# Editing a nanobody against a Lachnospiraceae transcriptional regulatory protein

Target sequence: MYKAIIVDDNAPVAEINREYLMKCGEFEVTAMFKDGFEAMEYLKNNSVDLAILDVYMPKMDGMQMLHKLRALHNPVSVIMITAANDLMVIESSLNSGIIDYIIKPFSFERFSSAIEKFKKRAGFMKENKAERLTQTKLDKLLESHIEASENEPLEKGLNKKTLETVYTWLTEHPKDRVTCENLSGQLKLSKVTIRRYMNYLIGEGKVQSTVDYETGGRPSIIYQLK

Starting nanobody (VHH): QVQLQESGGGLVQPGGSLRLSCAASGLTFDIYAMGWFRQAPGKEREFVAMILGSGSYTDYADSVKGRFTISRDNGKNTVYLQMDSLKPEDTAVYYCAANNFASDYFRRASGYSSWGQGTQVTVSS

Modelled complex:
Amino acid sequence: MYKAIIVDDNAPVAEINREYLMKCGEFEVTAMFKDGFEAMEYLKNNSVDLAILDVYMPKMDGMQMLHKLRALHNPVSVIMITAANDLMVIESSLNSGIIDYIIKPFSFERFSSAIEKFKKRAGFMKENKAERLTQTKLDKLLESHIEASENEPLEKGLNKKTLETVYTWLTEHPKDRVTCENLSGQLKLSKVTIRRYMNYLIGEGKVQSTVDYETGGRPSIIYQLK
Amino acid sequence: QVQLQESGGGLVQPGGSLRLSCAASGLTFDIYAMGWFRQAPGKEREFVAMILGSGSYTDYADSVKGRFTISRDNGKNTVYLQMDSLKPEDTAVYYCAANNFASDYFRRASGYSSWGQGTQVTVSS
């Protein structure tokens, strides 16, 4: 059971944040505050795992609170939920090591996504307490910040089944150096189609290309699984 | 798709009472904030009351505070507006509204994404 606080001077939004957090499960909301000053006083004597923090508040705003927390080395994780959409505020928040930044208005689904980021980080720290980290475990943690992008649909104009066909062929021939002409014949796809999927796979870091000037005349592009 | 249907409007004498209902479908009702708005002829649609998904928080326009009560039954996907001590000024079309976004604007019509067709309330002798 994680302990959380909510800091937002807009009462209905603070209540929605509480309700959404309780619906996500595994949390106890231990206090709610309307300004950063009272929240900071609470945190001096109370251990909290997560703070949900608005920017625009009286007395001490959310950015002042966040910066003070980091200066004091308080380990509380922070999710910003705010109407503030200024690039400078967002950049400063990200540089201060927040879990996520949600711009009002927001849905339960977006809120839940931020909570899952927190749970993954907290779960990783618990599972690896007292253990030396491997590069593989660390990479798994850092990849959690890009999971939403991995679930995005393929670039417009690409087919998932065709991509799987091309990539599977490459993984079955990992040492082969191939041209679009070679793959076109092997996979019964046009050279234009093959080039599109190869460019996609190069952008994903899965395929590399070189130019072969020894074909006599126009240079050819050689692809290989990376 | 969210669908909202108001009922319970009608003609009532000054000082009387009326209970409006709004049945909701096509949504996860317990996470939706619900609101009531009203529009008198020739006037802008105005905020009346709102209630959060759990029922833990309510808010009212000053003009109806103490006379109107918003409530919800999440088991029936229904929000209610109990209107007591009705005045001729309360005459309007009453609209149910729903919002699945958390925003700072629950008192504004723009803070709600789904609307019912409205029910007429008339307060006259």

The site combines helical target residues (A11, P12, V13, E15, I16, R18, E19, Y20, K23, F108) with strand residue D8 and loop residues N10, A83 and K104 to S107. The binder's CDR1 meets target K23, CDR2 lies along A11 to E19, and CDR3 reaches the loops.

Numbering is sequential along each chain, and every edit is to the binder. Nothing here was made or measured: all structures and outcomes are computed.

## Design 1

D30->E/N100->H leaves predicted binding about the same as the start, and neither edit is kept. The longer E30 keeps its charge but loses the CDR1 salt bridge to target K23, while H100, like the asparagine, only grazes target Y20. Binder I31 also loses contact with K23, so these CDR1 contacts may be dispensable.

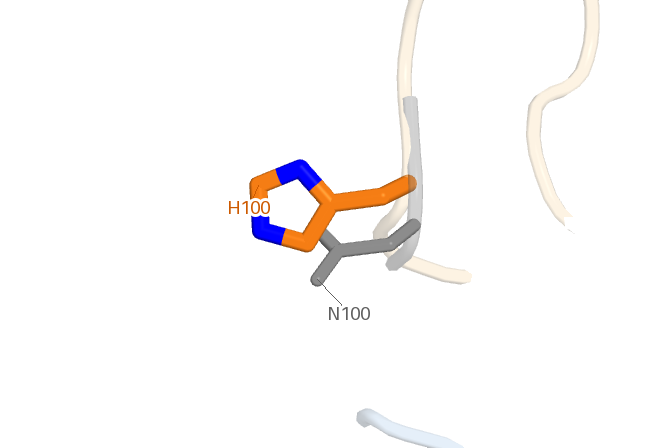
N100->H, with no target residue near enough to draw; close-ups show old side chains gray, new ones orange and target residues blue. Throughout, dashed lines are the polar contacts of just the one model drawn; only those that persist from model to model count as bonds in the text.

## Design 2

With I31->T/S103->P, the modelled interaction gets much weaker, and no reliable pose emerges. Binder I31 had rested against target K23, and S103 against target P105. Threonine offers less nonpolar surface, and proline may distort CDR3 beside the backbone hydrogen bond from binder A102 to target F106. Either could be responsible.

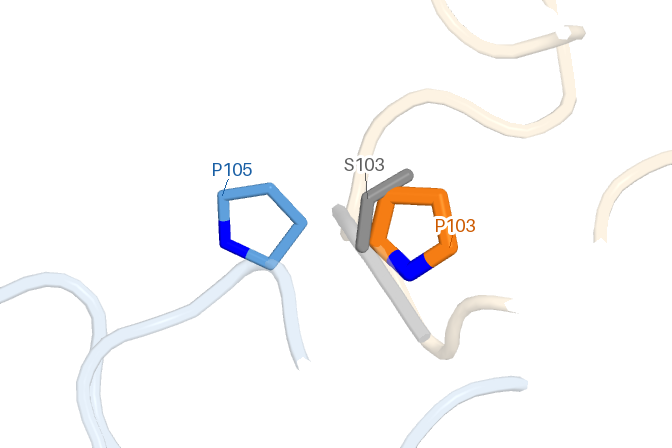
S103->P, laid onto the earlier pose beside target P105.

## Design 3

L52->R/S54->Y brings a large predicted loss and an uncertain placement. In CDR2, L52 had nestled among target P12, E15, I16 and E19, while S54 hydrogen-bonded to E19. Arginine might seem suited to those glutamates, but the larger side chains probably disrupt a close fit.

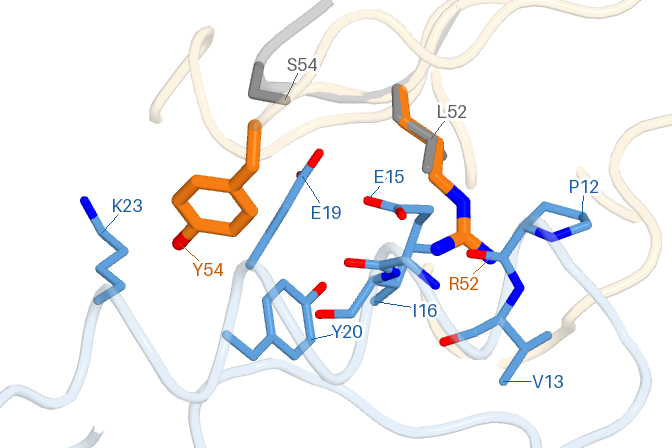
L52->R/S54->Y on the earlier pose, near target P12, E15, I16 and E19.

## Design 4

I31->L/F101->M is predicted to bind better and becomes the best design so far. L31 retains contact with target K23 and adds F108. Flexible M101 keeps the phenylalanine's contacts with target F106 and S107 and also reaches P105. Both edits plausibly extend nonpolar packing, though their contributions cannot be separated. Binder D104 gains a backbone hydrogen bond to target N10 but now sits near the like-charged target D8.

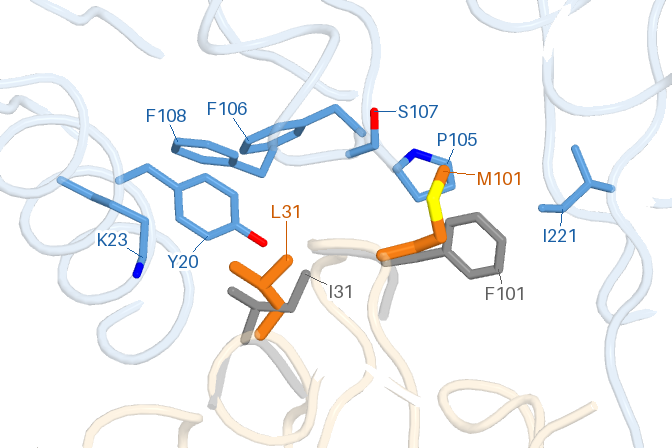
I31->L/F101->M, with the old binder laid onto the new pose near target K23, P105, F106, S107 and F108.

## Design 5

D104->N/Y105->M is predicted to bind far worse than design 4, with no dependable pose. Binder D104 had hydrogen-bonded to target N10 and formed a salt bridge with target K104; Y105 had no stable contact. Asparagine would ease repulsion from target D8 but cannot form the salt bridge, which may matter more.

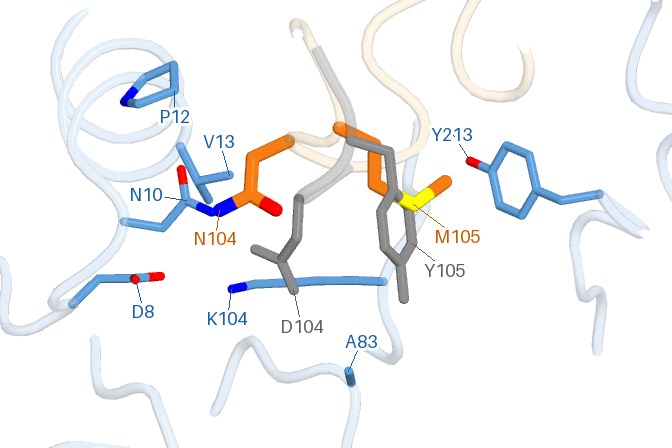
D104->N/Y105->M on the earlier pose, near target D8, N10 and K104.

## Design 6

A large predicted loss follows A102->W/D104->V, and the binder cannot be placed reliably. A102 had fitted against target I16 and F106, where tryptophan may be too bulky. Valine, meanwhile, offers neither a charge for target K104 nor a side-chain hydrogen bond for target N10.

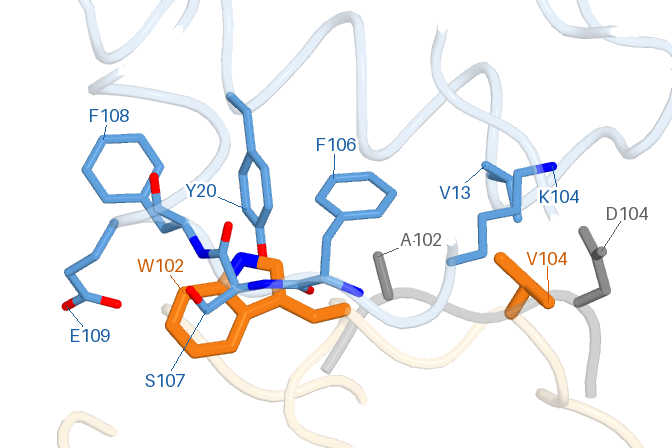
A102->W/D104->V on the earlier pose, near target V13, Y20, K104 and F106.

## Design 7

The modelled interaction gets far weaker with D104->V/Y105->K, again without a trustworthy pose. Binder A102 is intact here, so tryptophan is not needed for such a loss. Removing the acid that pairs with target K104 is the common thread, although replacing binder Y105 could also unsettle CDR3.

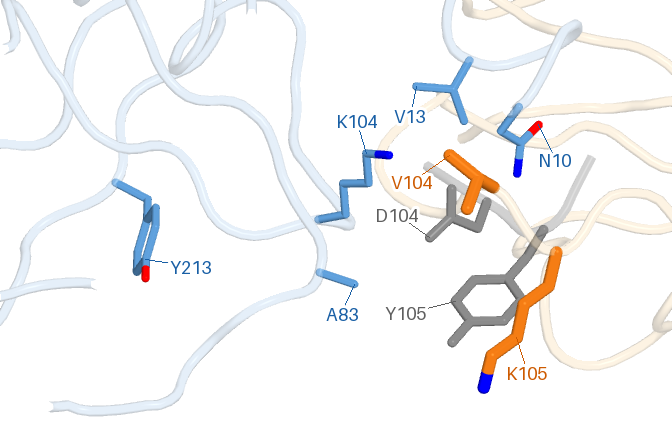
D104->V/Y105->K near target N10, V13, A83 and K104.

## Design 8

N100->M/G111->F is predicted to bind worse, and the pose shifts. Binder N100 had brushed target Y20, F106 and S107; methionine brushes only Y20 and F106. Position 111 has no lasting target contact before or after. The contacts explain little, but replacing a glycine may reshape CDR3.

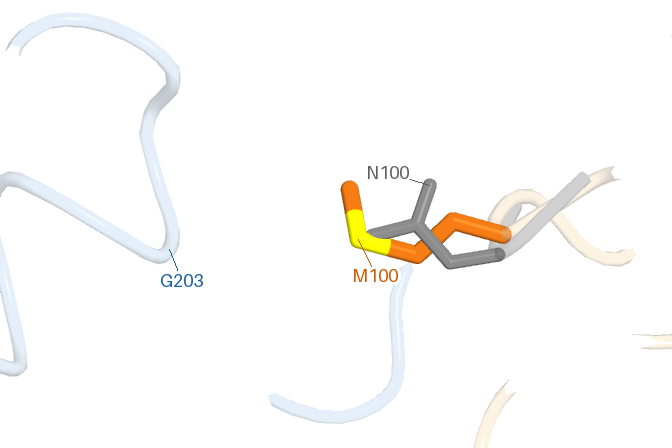
N100->M, with the old binder laid onto the new pose, near target G203.

## Design 9

For D104->Y/Y105->V, the result is a predicted loss, milder than with the other D104 replacements. In a shifted pose, Y104 lies against target V13, I16, K104, P105 and F106 and hydrogen-bonds to the F106 backbone; V105 makes no stable contact. The new packing apparently cannot repay what disappears: the salt bridges to target K104 and K23, the hydrogen bonds to N10, and the contacts gained by binder L31 and M101.

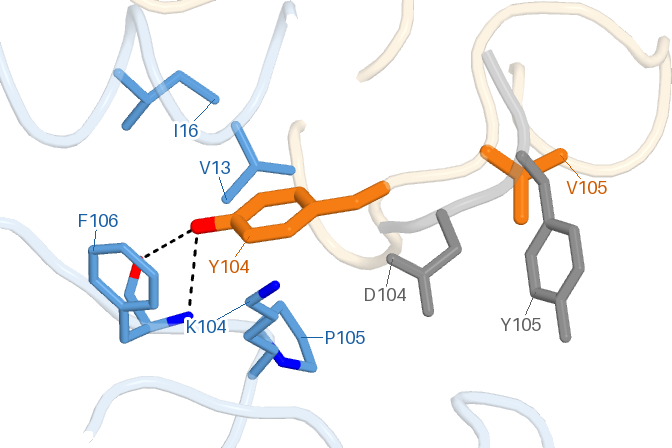
D104->Y/Y105->V, with the old binder laid onto the new pose, near target V13, I16, K104, P105 and F106.

## Design 10

M50->L/S110->T gives a predicted gain over design 4 and becomes the best design so far. In CDR2, L50 lightly touches target P12, which methionine did not reliably reach, while binder F106 loses its P12 contact. Position 110 remains uninvolved. Leucine suits proline's nonpolar ring, but this small exchange does not clearly explain the gain.

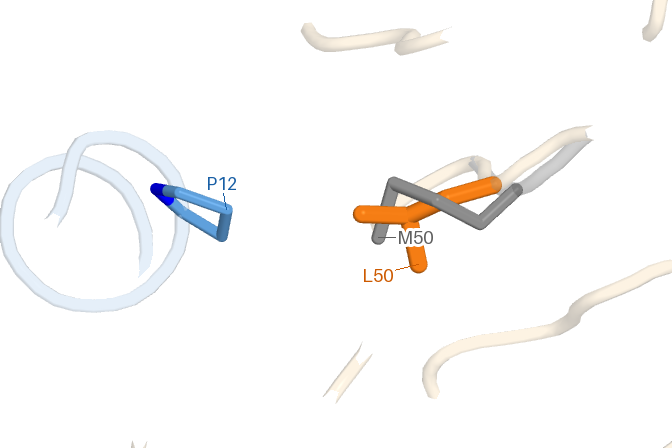
M50->L beside target P12.

## Design 11

A102->M/F106->Y is predicted to bind worse than design 10. M102 preserves alanine's contacts, including the backbone hydrogen bond to target F106. Binder Y106 touches target P12 instead of I16, and binder D104 loses its backbone hydrogen bond to target N10. The added hydroxyl may suit this nonpolar patch poorly, though methionine could share the blame.

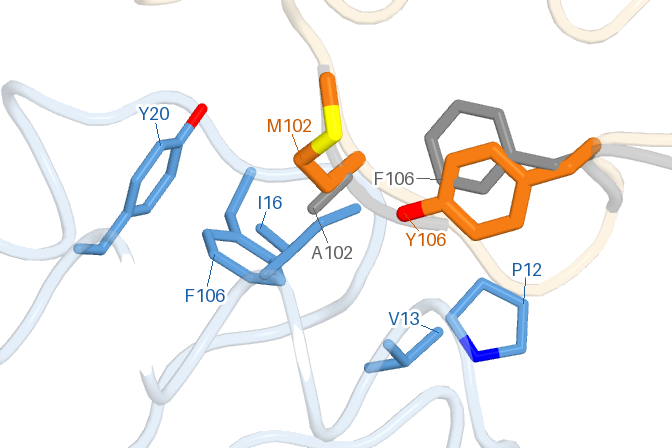
A102->M/F106->Y near target P12, I16 and F106.

## Design 12

With G26->R/N99->S, the modelled interaction gets stronger, making this the best design so far. Neither position, in CDR1 and CDR3 respectively, holds a target contact before or after, and binder D104 loses its backbone hydrogen bond to target N10. The contacts leave this gain unexplained.

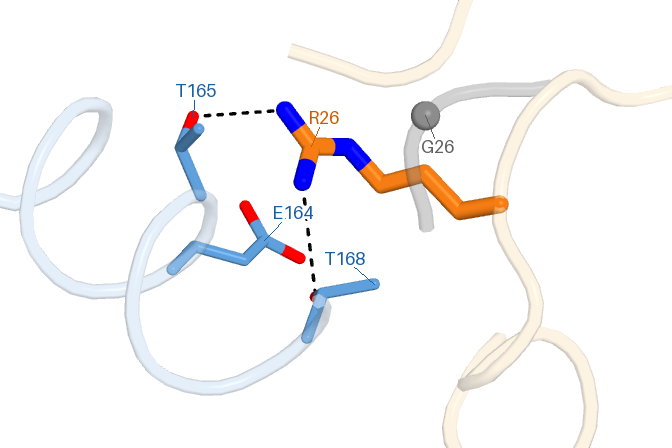
G26->R, with the old binder laid onto the new pose, near target E164, T165 and T168.

## Design 13

R26->G/A102->F makes little predicted difference from design 12 and is not carried forward. Position 26 still has no stable contact. F102 retains alanine's contacts and adds target Y20. As the pose shifts, binder L31 also engages Y20 and binder D104 regains its backbone bond to N10, but L50 leaves P12. Position 102 can evidently hold a ring, although the paired reversion obscures its own effect.

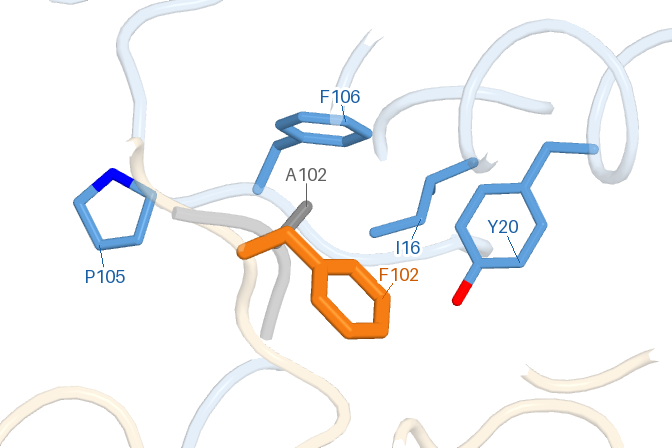
A102->F, with the old binder laid onto the new pose, near target I16, Y20, P105 and F106.

## Design 14

Y32->R/L52->K is predicted to bind far worse, leaving the pose unresolved. Binder Y32 had no lasting target contact, whereas L52 sat against target P12, E15 and I16. As in design 3, a positive charge at this partly nonpolar spot is a likely cause, though neither design isolates it.

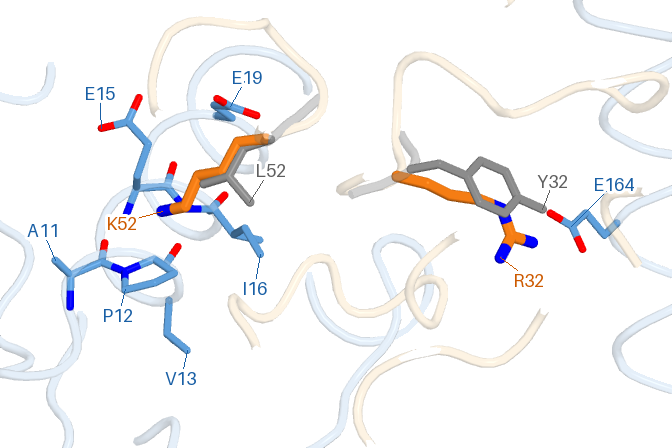
Y32->R/L52->K on the earlier pose, near target P12, E15, I16 and E19.

## What the target wants

Design 12 is the best overall, with a confidently modelled interface and a large predicted gain over the start. It carries G26->R/I31->L/M50->L/N99->S/F101->M/S110->T.

Final sequence: QVQLQESGGGLVQPGGSLRLSCAASRLTFDLYAMGWFRQAPGKEREFVALILGSGSYTDYADSVKGRFTISRDNGKNTVYLQMDSLKPEDTAVYYCAASNMASDYFRRATGYSSWGQGTQVTVSS

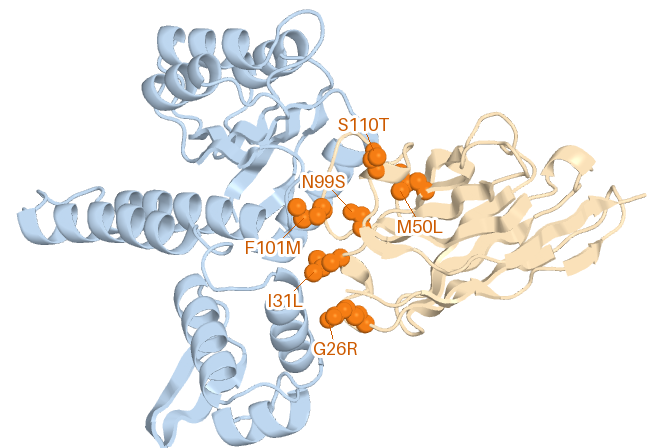
The final complex, with the target pale blue, the binder pale orange and side chains that differ from the start as orange spheres.

The predictions favor nonpolar binder residues around target P12 and I16: L52 and F106, supported by L50 and Y57. Small hydroxyl-bearing S54 and S56 supply hydrogen bonds to target E19, with S56 also reaching E15. Binder L31 covers target K23 and F108, beside the D30 salt bridge.

In CDR3, they favor flexible, nonpolar M101 along target P105 to S107, a backbone hydrogen bond from position 102 (alanine suffices) to target F106, and aspartate at 104 opposite target K104.

They argue against a positive charge at binder position 52, losing the acid at 104, and possibly proline at 103 or bulk at 54. Because all edits came in pairs, these preferences remain inferences.